User: What surface does this nanobody cover on its target, a SAM domain-containing protein from Daphnia?

Target sequence: MPSITKEMNTSGDNLNPAKPKPKATRPKPVYLWTTYDVQKWFRRHCSDFYTVYSDKMIQNGICGRALLRMNDISLERLGIQNAEHREEIWRQITKLRLKADILEMKDMEIRCKLNQEYKA

Starting nanobody: EVQLQASGGGLVQPGGSLRLSCAASGITVSSYIMSWYRQAPGKQREVVATIKSSGSAGYQDSVEGRFTISRDMAKNTVYLQMNSLKPEDTAVYFCNADDGDIDGPDYWGQGTQVTVSS

Folding the sequences together gives this model.
Amino acid sequence: MPSITKEMNTSGDNLNPAKPKPKATRPKPVYLWTTYDVQKWFRRHCSDFYTVYSDKMIQNGICGRALLRMNDISLERLGIQNAEHREEIWRQITKLRLKADILEMKDMEIRCKLNQEYKA
Amino acid sequence: EVQLQASGGGLVQPGGSLRLSCAASGITVSSYIMSWYRQAPGKQREVVATIKSSGSAGYQDSVEGRFTISRDMAKNTVYLQMNSLKPEDTAVYFCNADDGDIDGPDYWGQGTQVTVSS
Repeated sequence: MPSITKEMNTSGDNLNPAKPKPKATRPKPVYLWTTYDVQKWFRRHCSDFYTVYSDKMIQNGICGRALLRMNDISLERLGIQNAEHREEIWRQITKLRLKADILEMKDMEIRCKLNQEYKA
Repeated sequence: EVQLQASGGGLVQPGGSLRLSCAASGITVSSYIMSWYRQAPGKQREVVATIKSSGSAGYQDSVEGRFTISRDMAKNTVYLQMNSLKPEDTAVYFCNADDGDIDGPDYWGQGTQVTVSS
């Protein structure tokens, strides 16, 4: 337990609050990813395949929404003929889909709390 | 401040050779995924070659066997040796540095024009 980390609520200076600097931008949801965002992901997470298959994804306009729907069959139709390559790429897509699902579940929790507040 | 300066482009005849250079400052090229991209008029930017921090290189099918990506650690510079150039290789070439973090930034150099024409 991090008992030495005491978050000081020193915002008691409400008369002259300094605007907080943005700490970190929330990651862009995958369903909003452009084809460029998908290329960045592919380069970072499928680096062994990036130079070989990047053009196939570009030519087919694979955005985040399309990426999240990919499976072995759609990867083959995209032109990725090597089954071992498809399996590894699909594994990485599956990881990405799980992260996207977790973010969506968090958004649902926020909406549920706001709806309960609204019924008051 | 990270800066990538690409140079070495020019006009060359089909079958000729060029060597592009990407001099980096603010990063160490051996710690990054370094890539060359190109963009032809009316087309989307596409990756041509990558070199991982390990030194392992990858190439687009259309350039494999003709292009070679390399690095010089002492000069902190990445090269693209382009041989057997074809008119289809005509494009603006860009270098890119990516530290590999999923949420981290990547960095782009200014382009250098390569024109393959008789």

Expert: It covers a largely helical patch: the target's basic Lys40, Arg43 and Arg44, aromatic Tyr36 and Tyr50, and nearby Asp48, Thr51 and Ile58. The binder's CDR3 loop faces the basic cluster, while CDR2 and the framework cover most of the rest. Numbering is sequential along each chain, with no antibody scheme. All structures and binding effects here are computed predictions, not laboratory measurements.

User: With the starting nanobody as the template, meaning the best design so far, what does p.Ile33Lys + p.Asn96Gly do?

Expert: The binder's Ile33 in CDR1 and Asn96 in CDR3 both graze target Arg43. Predicted binding is much weaker, with no reliable pose. Lysine may repel the arginine, or glycine may loosen the loop, but this variant cannot separate the two.

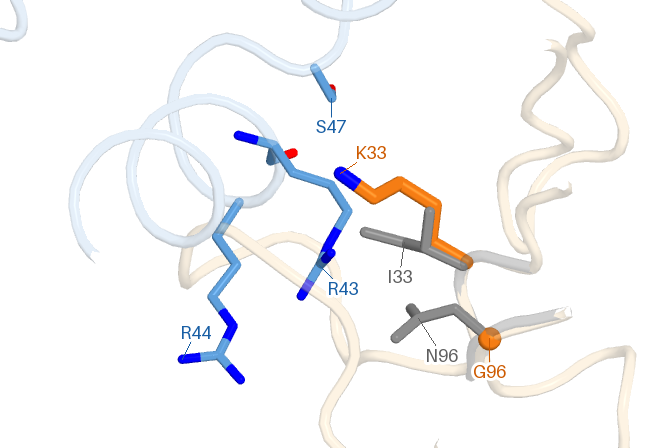
Close-up of p.Ile33Lys + p.Asn96Gly near target Arg43, Arg44 and Ser47, with old side chains gray, new ones orange and target residues blue. Each close-up shows one of several predicted models, with close polar atoms joined by dashes; only those that persist from model to model count as bonds in the text.

User: What about p.Ile33Val alone?

Expert: This trims one carbon from the side chain that brushes target Arg43. The variant is predicted to bind much more weakly and cannot be placed confidently. Isoleucine's bulk may matter, though so light a contact hardly explains the loss.

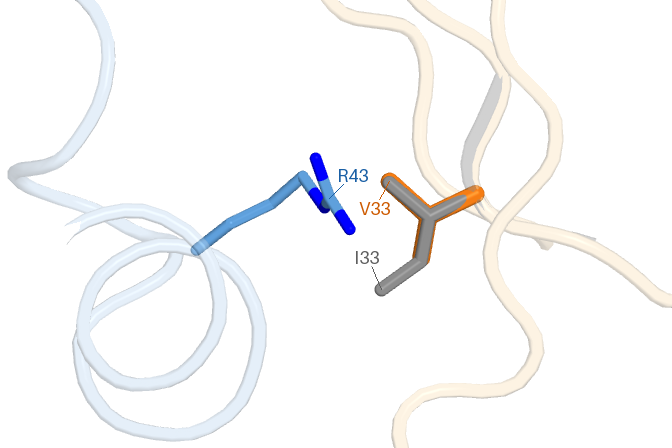
The p.Ile33Val substitution beside target Arg43.

User: And p.Asp98Gln?

Expert: Asp98 in CDR3 lies against target Arg43 and Arg44 and forms salt bridges with both. Predicted binding becomes far weaker, and the pose is uncertain. Glutamine can form hydrogen bonds but is neutral, so the arginine pair probably needs the negative charge.

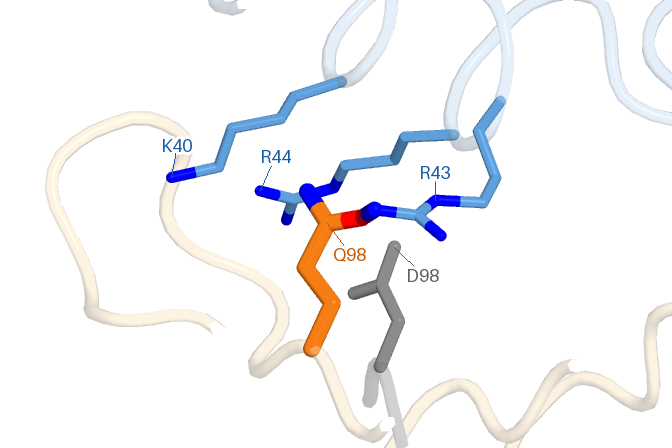
The p.Asp98Gln substitution with target Lys40, Arg43 and Arg44.

User: How does p.Gly100Glu + p.Pro105Tyr fare?

Expert: Both original CDR3 residues only skim target Arg44. Binding is predicted to be weaker, with no dependable pose to inspect. An extra acid near the basic cluster is not enough here, perhaps because replacing glycine and proline changes the loop's shape.

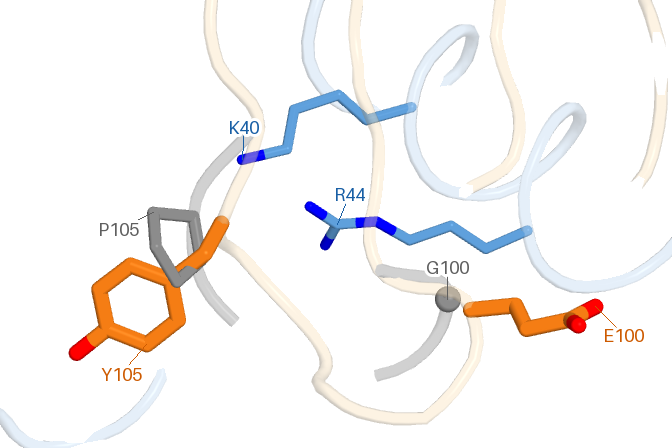
The p.Gly100Glu + p.Pro105Tyr pair near target Lys40 and Arg44.

User: What happens with p.Gly58His + p.Asp98Gln?

Expert: Gly58 in CDR2 lightly touches target Thr51, while binder Asp98 pairs with the two target arginines. The prediction is much weaker binding and no settled pose. Since p.Asp98Gln alone causes a large loss, this says little about the histidine.

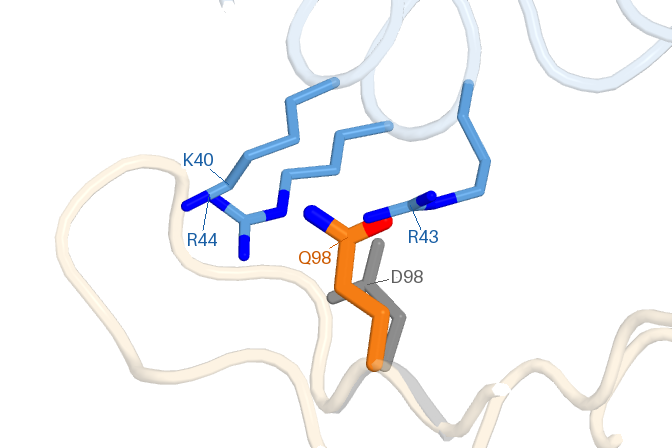
The p.Asp98Gln site of this variant, with target Lys40, Arg43 and Arg44.

User: And p.Lys52Arg + p.Tyr59Phe?

Expert: In CDR2, Lys52 forms a salt bridge with target Asp48, and Tyr59 makes a backbone hydrogen bond to target Thr51. Predicted binding is weaker, and the new contacts are uncertain. Arginine keeps the charge and phenylalanine keeps the ring, so the larger charged group or the missing hydroxyl may be responsible.

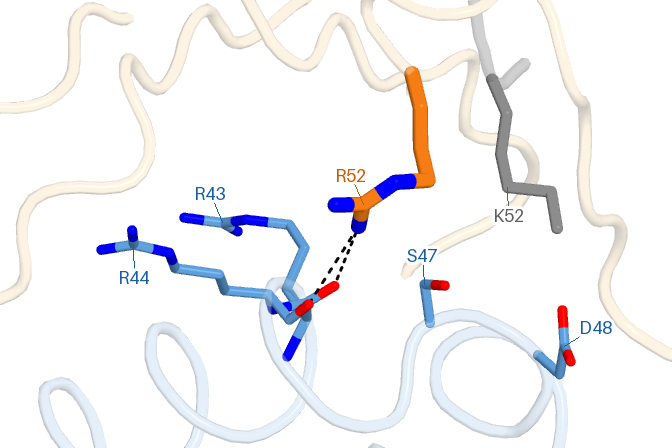
The p.Lys52Arg substitution with target Arg43, Arg44, Ser47 and Asp48.

User: What does p.Gly58Asn + p.Asp103Trp do?

Expert: Binder Gly58 grazes target Thr51, and Asp103 in CDR3 grazes target Pro27 and Arg44. Modelled binding is far weaker, without a trustworthy pose. Trading an acid for a bulky ring near arginine could hurt, as could giving position 58 a side chain.

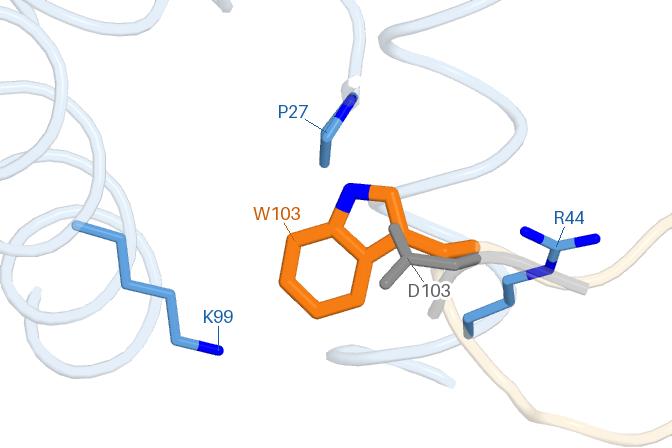
The p.Asp103Trp substitution with target Pro27, Arg44 and Lys99.

User: How about p.Ile102Gly + p.Pro105Ser?

Expert: Ile102 in CDR3 rests against target His45 and makes a backbone hydrogen bond to target Arg44, which binder Pro105 just touches. Predicted binding is stronger, and this variant becomes the template. The pose shifts, both new residues merely brush Arg44, and binder Ile33 settles against target Arg43. A more flexible loop may let the whole nanobody sit better.

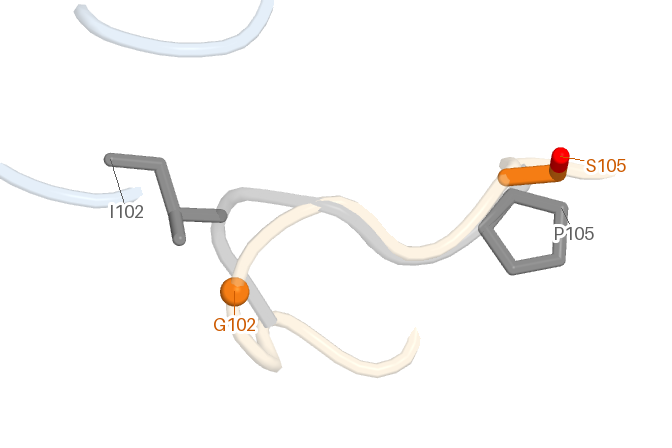
Close-up of p.Ile102Gly + p.Pro105Ser in the binder.

User: What follows from p.Tyr59His + p.Gly100Gln?

Expert: Binder Tyr59 has its backbone bond to target Thr51, and binder Gly100 skims target Arg44. The pair gives stronger predicted binding and joins the template. His59 keeps the backbone bond, and Gln100 still only skims Arg44. The pose moves, bringing binder Thr50 back against target Tyr50 and Thr51, so the benefit may be indirect.

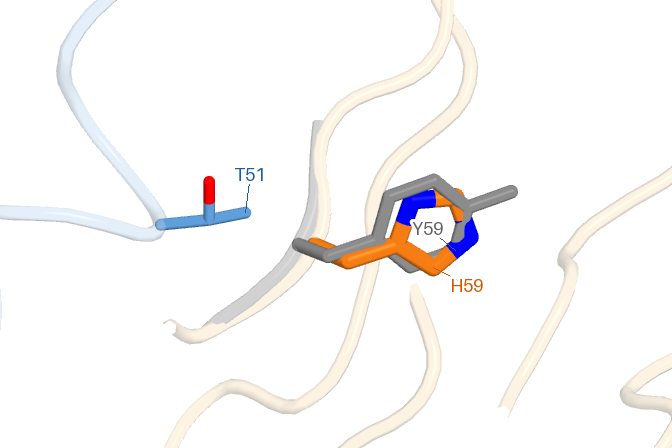
The p.Tyr59His substitution beside target Thr51.

User: And p.Lys52Gln?

Expert: In this template, binder Lys52 contacts and hydrogen-bonds to target Ser47, besides its salt bridge with target Asp48. Binding is predicted to be stronger, so the substitution is carried forward. In a shifted pose, Gln52 lies against Ser47 and hydrogen-bonds to Asp48. A neutral amide may serve the acid without bringing positive charge near the target's arginines.

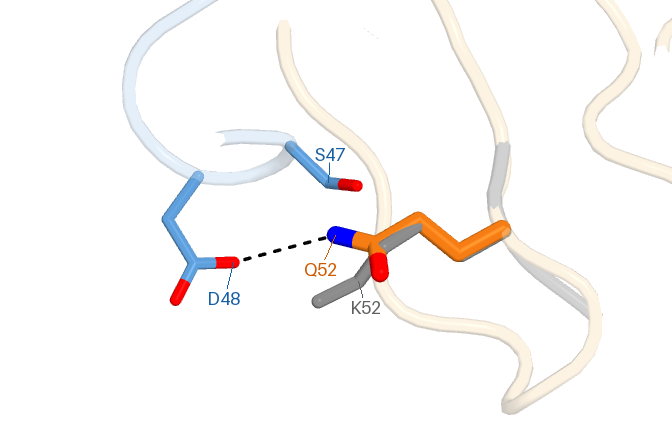
The p.Lys52Gln substitution with target Ser47 and Asp48.

User: What about p.Gly102Lys + p.Asp106Lys?

Expert: Binder Gly102 now makes a backbone hydrogen bond to target Arg44. Asp106, also in CDR3, forms a salt bridge with target Arg43 and both touches and hydrogen-bonds to target Tyr36. Much weaker binding is predicted, with no clear placement. Two lysines facing a basic patch, one replacing an acid, probably cause repulsion.

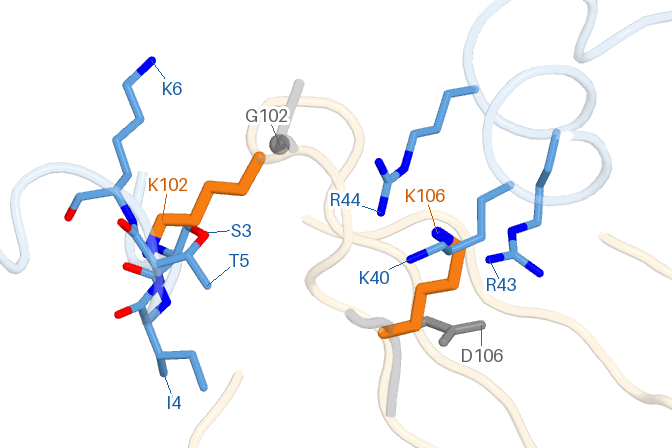
The p.Gly102Lys + p.Asp106Lys pair with target residues including Lys40, Arg43 and Arg44.

User: How does p.Asp98Pro + p.Tyr107His turn out?

Expert: Binder Asp98 still bridges target Arg43 and Arg44, while Tyr107 in CDR3 has no consistent target contact. Predicted binding is far weaker, and the pose is unresolved. Losing the salt bridges is the likeliest cause, though proline could also distort the loop and histidine may contribute.

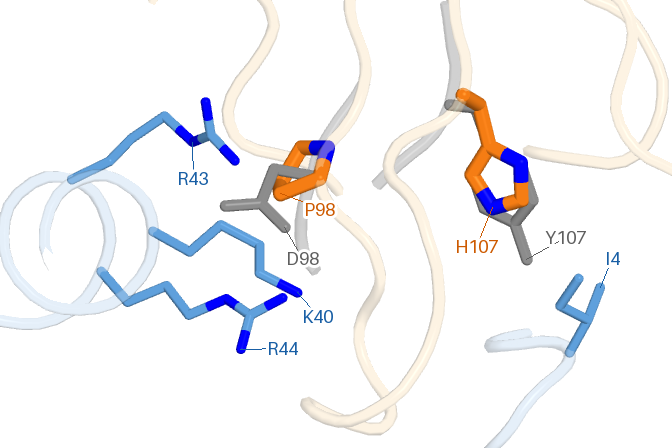
The p.Asp98Pro + p.Tyr107His pair with target Ile4, Lys40, Arg43 and Arg44.

User: And p.Ser56Tyr + p.Asp101Ser?

Expert: Ser56 in CDR2 just reaches target Asp48, and Asp101 in CDR3 has no stable target contact in the template. The variant has much weaker predicted binding and no reliable pose. The contacts do not explain this; added bulk or reduced negative charge might.

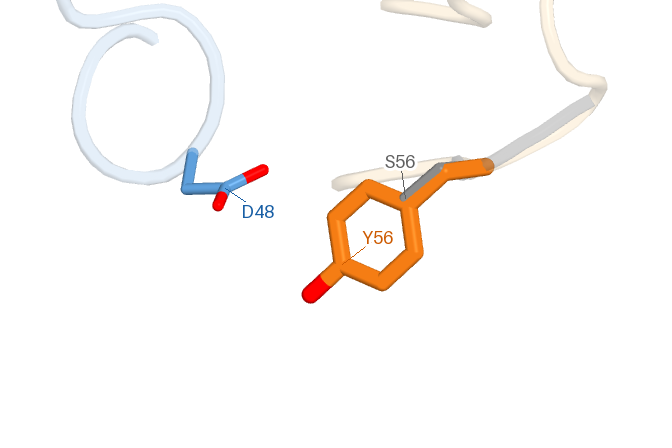
The p.Ser56Tyr substitution beside target Asp48.

User: What does p.Ser56Ala + p.Gly104Leu do?

Expert: Binder Ser56 grazes target Asp48, and Gly104 in CDR3 makes a backbone hydrogen bond to target Arg44. Computed binding comes out far weaker. Ala56 has no lasting contact, while Leu104 lies against target Trp33, Asp37 and Lys40, with a backbone bond to Lys40. As the pose shifts, binder Ile33 meets Arg44, but binder Gln100 loses a bond it makes to that residue's backbone in the template. Leucine's new contacts may come at the cost of the loop's hold on Arg44.

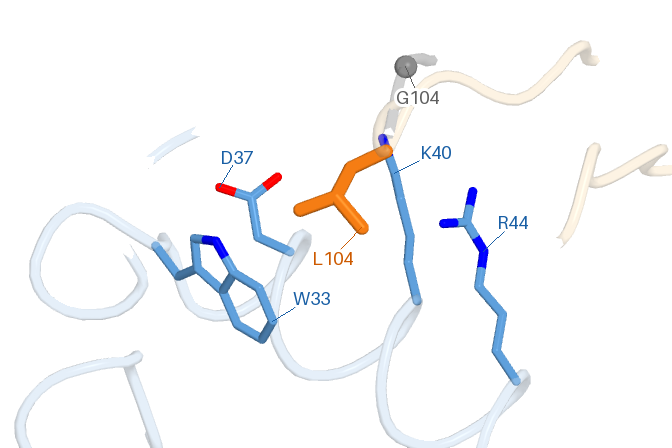
The p.Gly104Leu substitution with target Trp33, Asp37, Lys40 and Arg44.

User: And p.Gln52Asp + p.Asp98Val?

Expert: Binder Gln52 touches target Ser47 and hydrogen-bonds to target Asp48, while binder Asp98 holds the arginine pair. Predicted binding is much weaker, with no convincing pose. Valine cannot form salt bridges and the new aspartate may repel Asp48, so either could contribute.

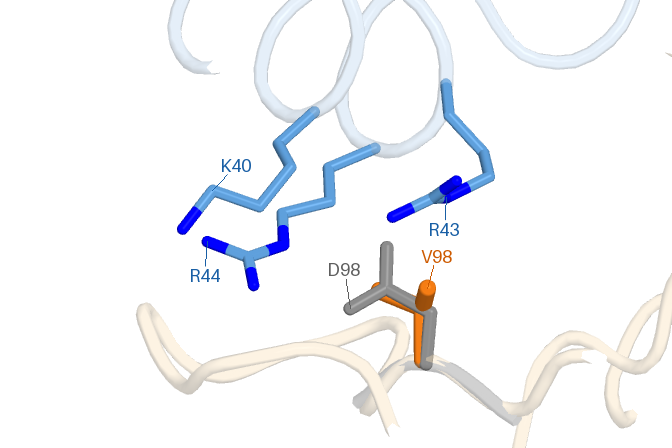
The p.Asp98Val substitution with target Lys40, Arg43 and Arg44.

User: What happens with p.Gly102Ile?

Expert: This restores the starting residue where binder Gly102 makes its backbone bond to target Arg44. Binding is predicted to be far weaker. Ile102 finds no steady partner in the shifted pose, binder Thr50 leaves target Tyr50 and Thr51, and binder Gln100 loses its bond to the Arg44 backbone. This isolates glycine's value in the template, probably because it permits a loop shape that a branched side chain resists.

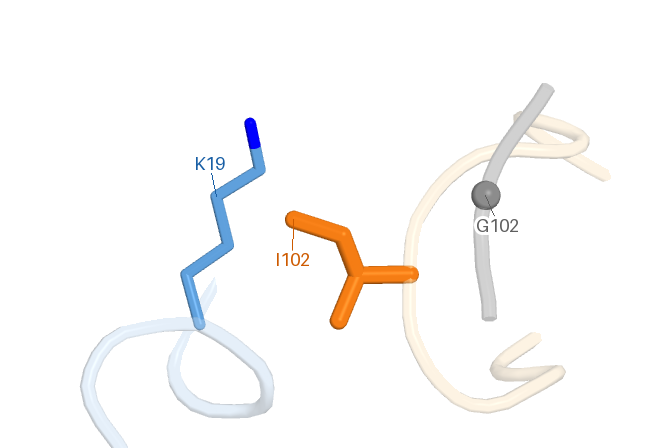
The p.Gly102Ile substitution with target Lys19.

User: How about p.Asp98Ser + p.Asp103Val?

Expert: Binder Asp98 pairs with target Arg43 and Arg44, and binder Asp103 brushes the latter. The result is much weaker predicted binding, with the pose in doubt. Removing two acids probably takes away much of the loop's attraction to the basic cluster.

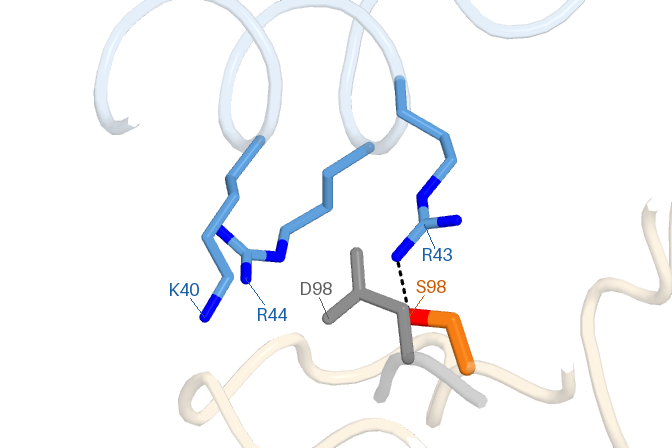
The p.Asp98Ser substitution with target Lys40, Arg43 and Arg44.

User: And p.Gln100Gly?

Expert: In the template, binder Gln100 lies along target Arg44 and hydrogen-bonds to its backbone and to target Ser47. Predicted binding is weaker. Glycine only grazes Arg44, and the pose shifts. Binder Ile33 gains contact with Arg44, but binder Thr50 leaves target Tyr50 and Thr51, and binder Gln52 loses its bond to target Asp48. Gln100 therefore seems to steady CDR2's contacts as well as making its own.

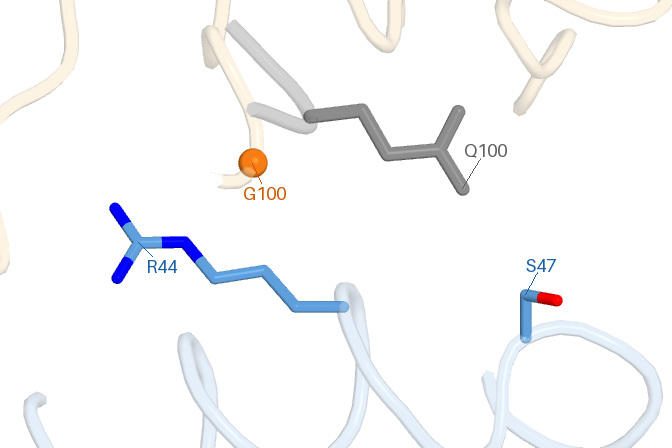
The p.Gln100Gly substitution with target Arg44 and Ser47.

User: Which design is best overall?

Expert: It is the template carrying p.Lys52Gln + p.Tyr59His + p.Gly100Gln + p.Ile102Gly + p.Pro105Ser. Its predicted binding is much stronger than the starting nanobody's, and the interface is modelled with moderate confidence.

Final sequence: EVQLQASGGGLVQPGGSLRLSCAASGITVSSYIMSWYRQAPGKQREVVATIQSSGSAGHQDSVEGRFTISRDMAKNTVYLQMNSLKPEDTAVYFCNADDQDGDGSDYWGQGTQVTVSS

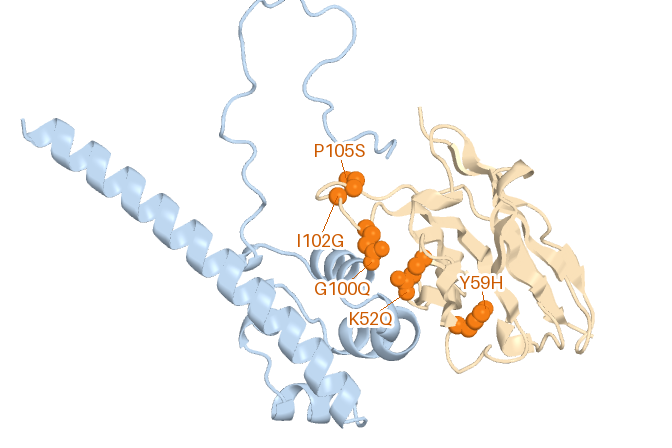
The whole final complex, with the target pale blue, the binder pale orange and side chains that differ from the start as orange spheres.

User: What does this target want from a binder?

Expert: The predictions favor acids facing the target's arginines: binder Asp98 for Arg43 and Arg44, and binder Asp106 for Arg43, with binder Ile33 alongside. They favor glycine at binder position 102, and probably 104, where the backbone bonds to target Arg44. Neutral glutamines at binder positions 52 and 100 suit the stretch from target Arg44 to Asp48.

Around that core, binder Trp108 meets target Tyr36, and binder Tyr37, Val47 and Thr50 cover target Tyr50, although no variant tests these positions. Binder His59 and Ser105 arrive with other substitutions, so their own value is unknown.

The predictions argue against replacing binder Asp98, shortening binder Ile33, putting lysines opposite the basic cluster, or filling the CDR3 glycine positions with bulky side chains, even ones that make new contacts.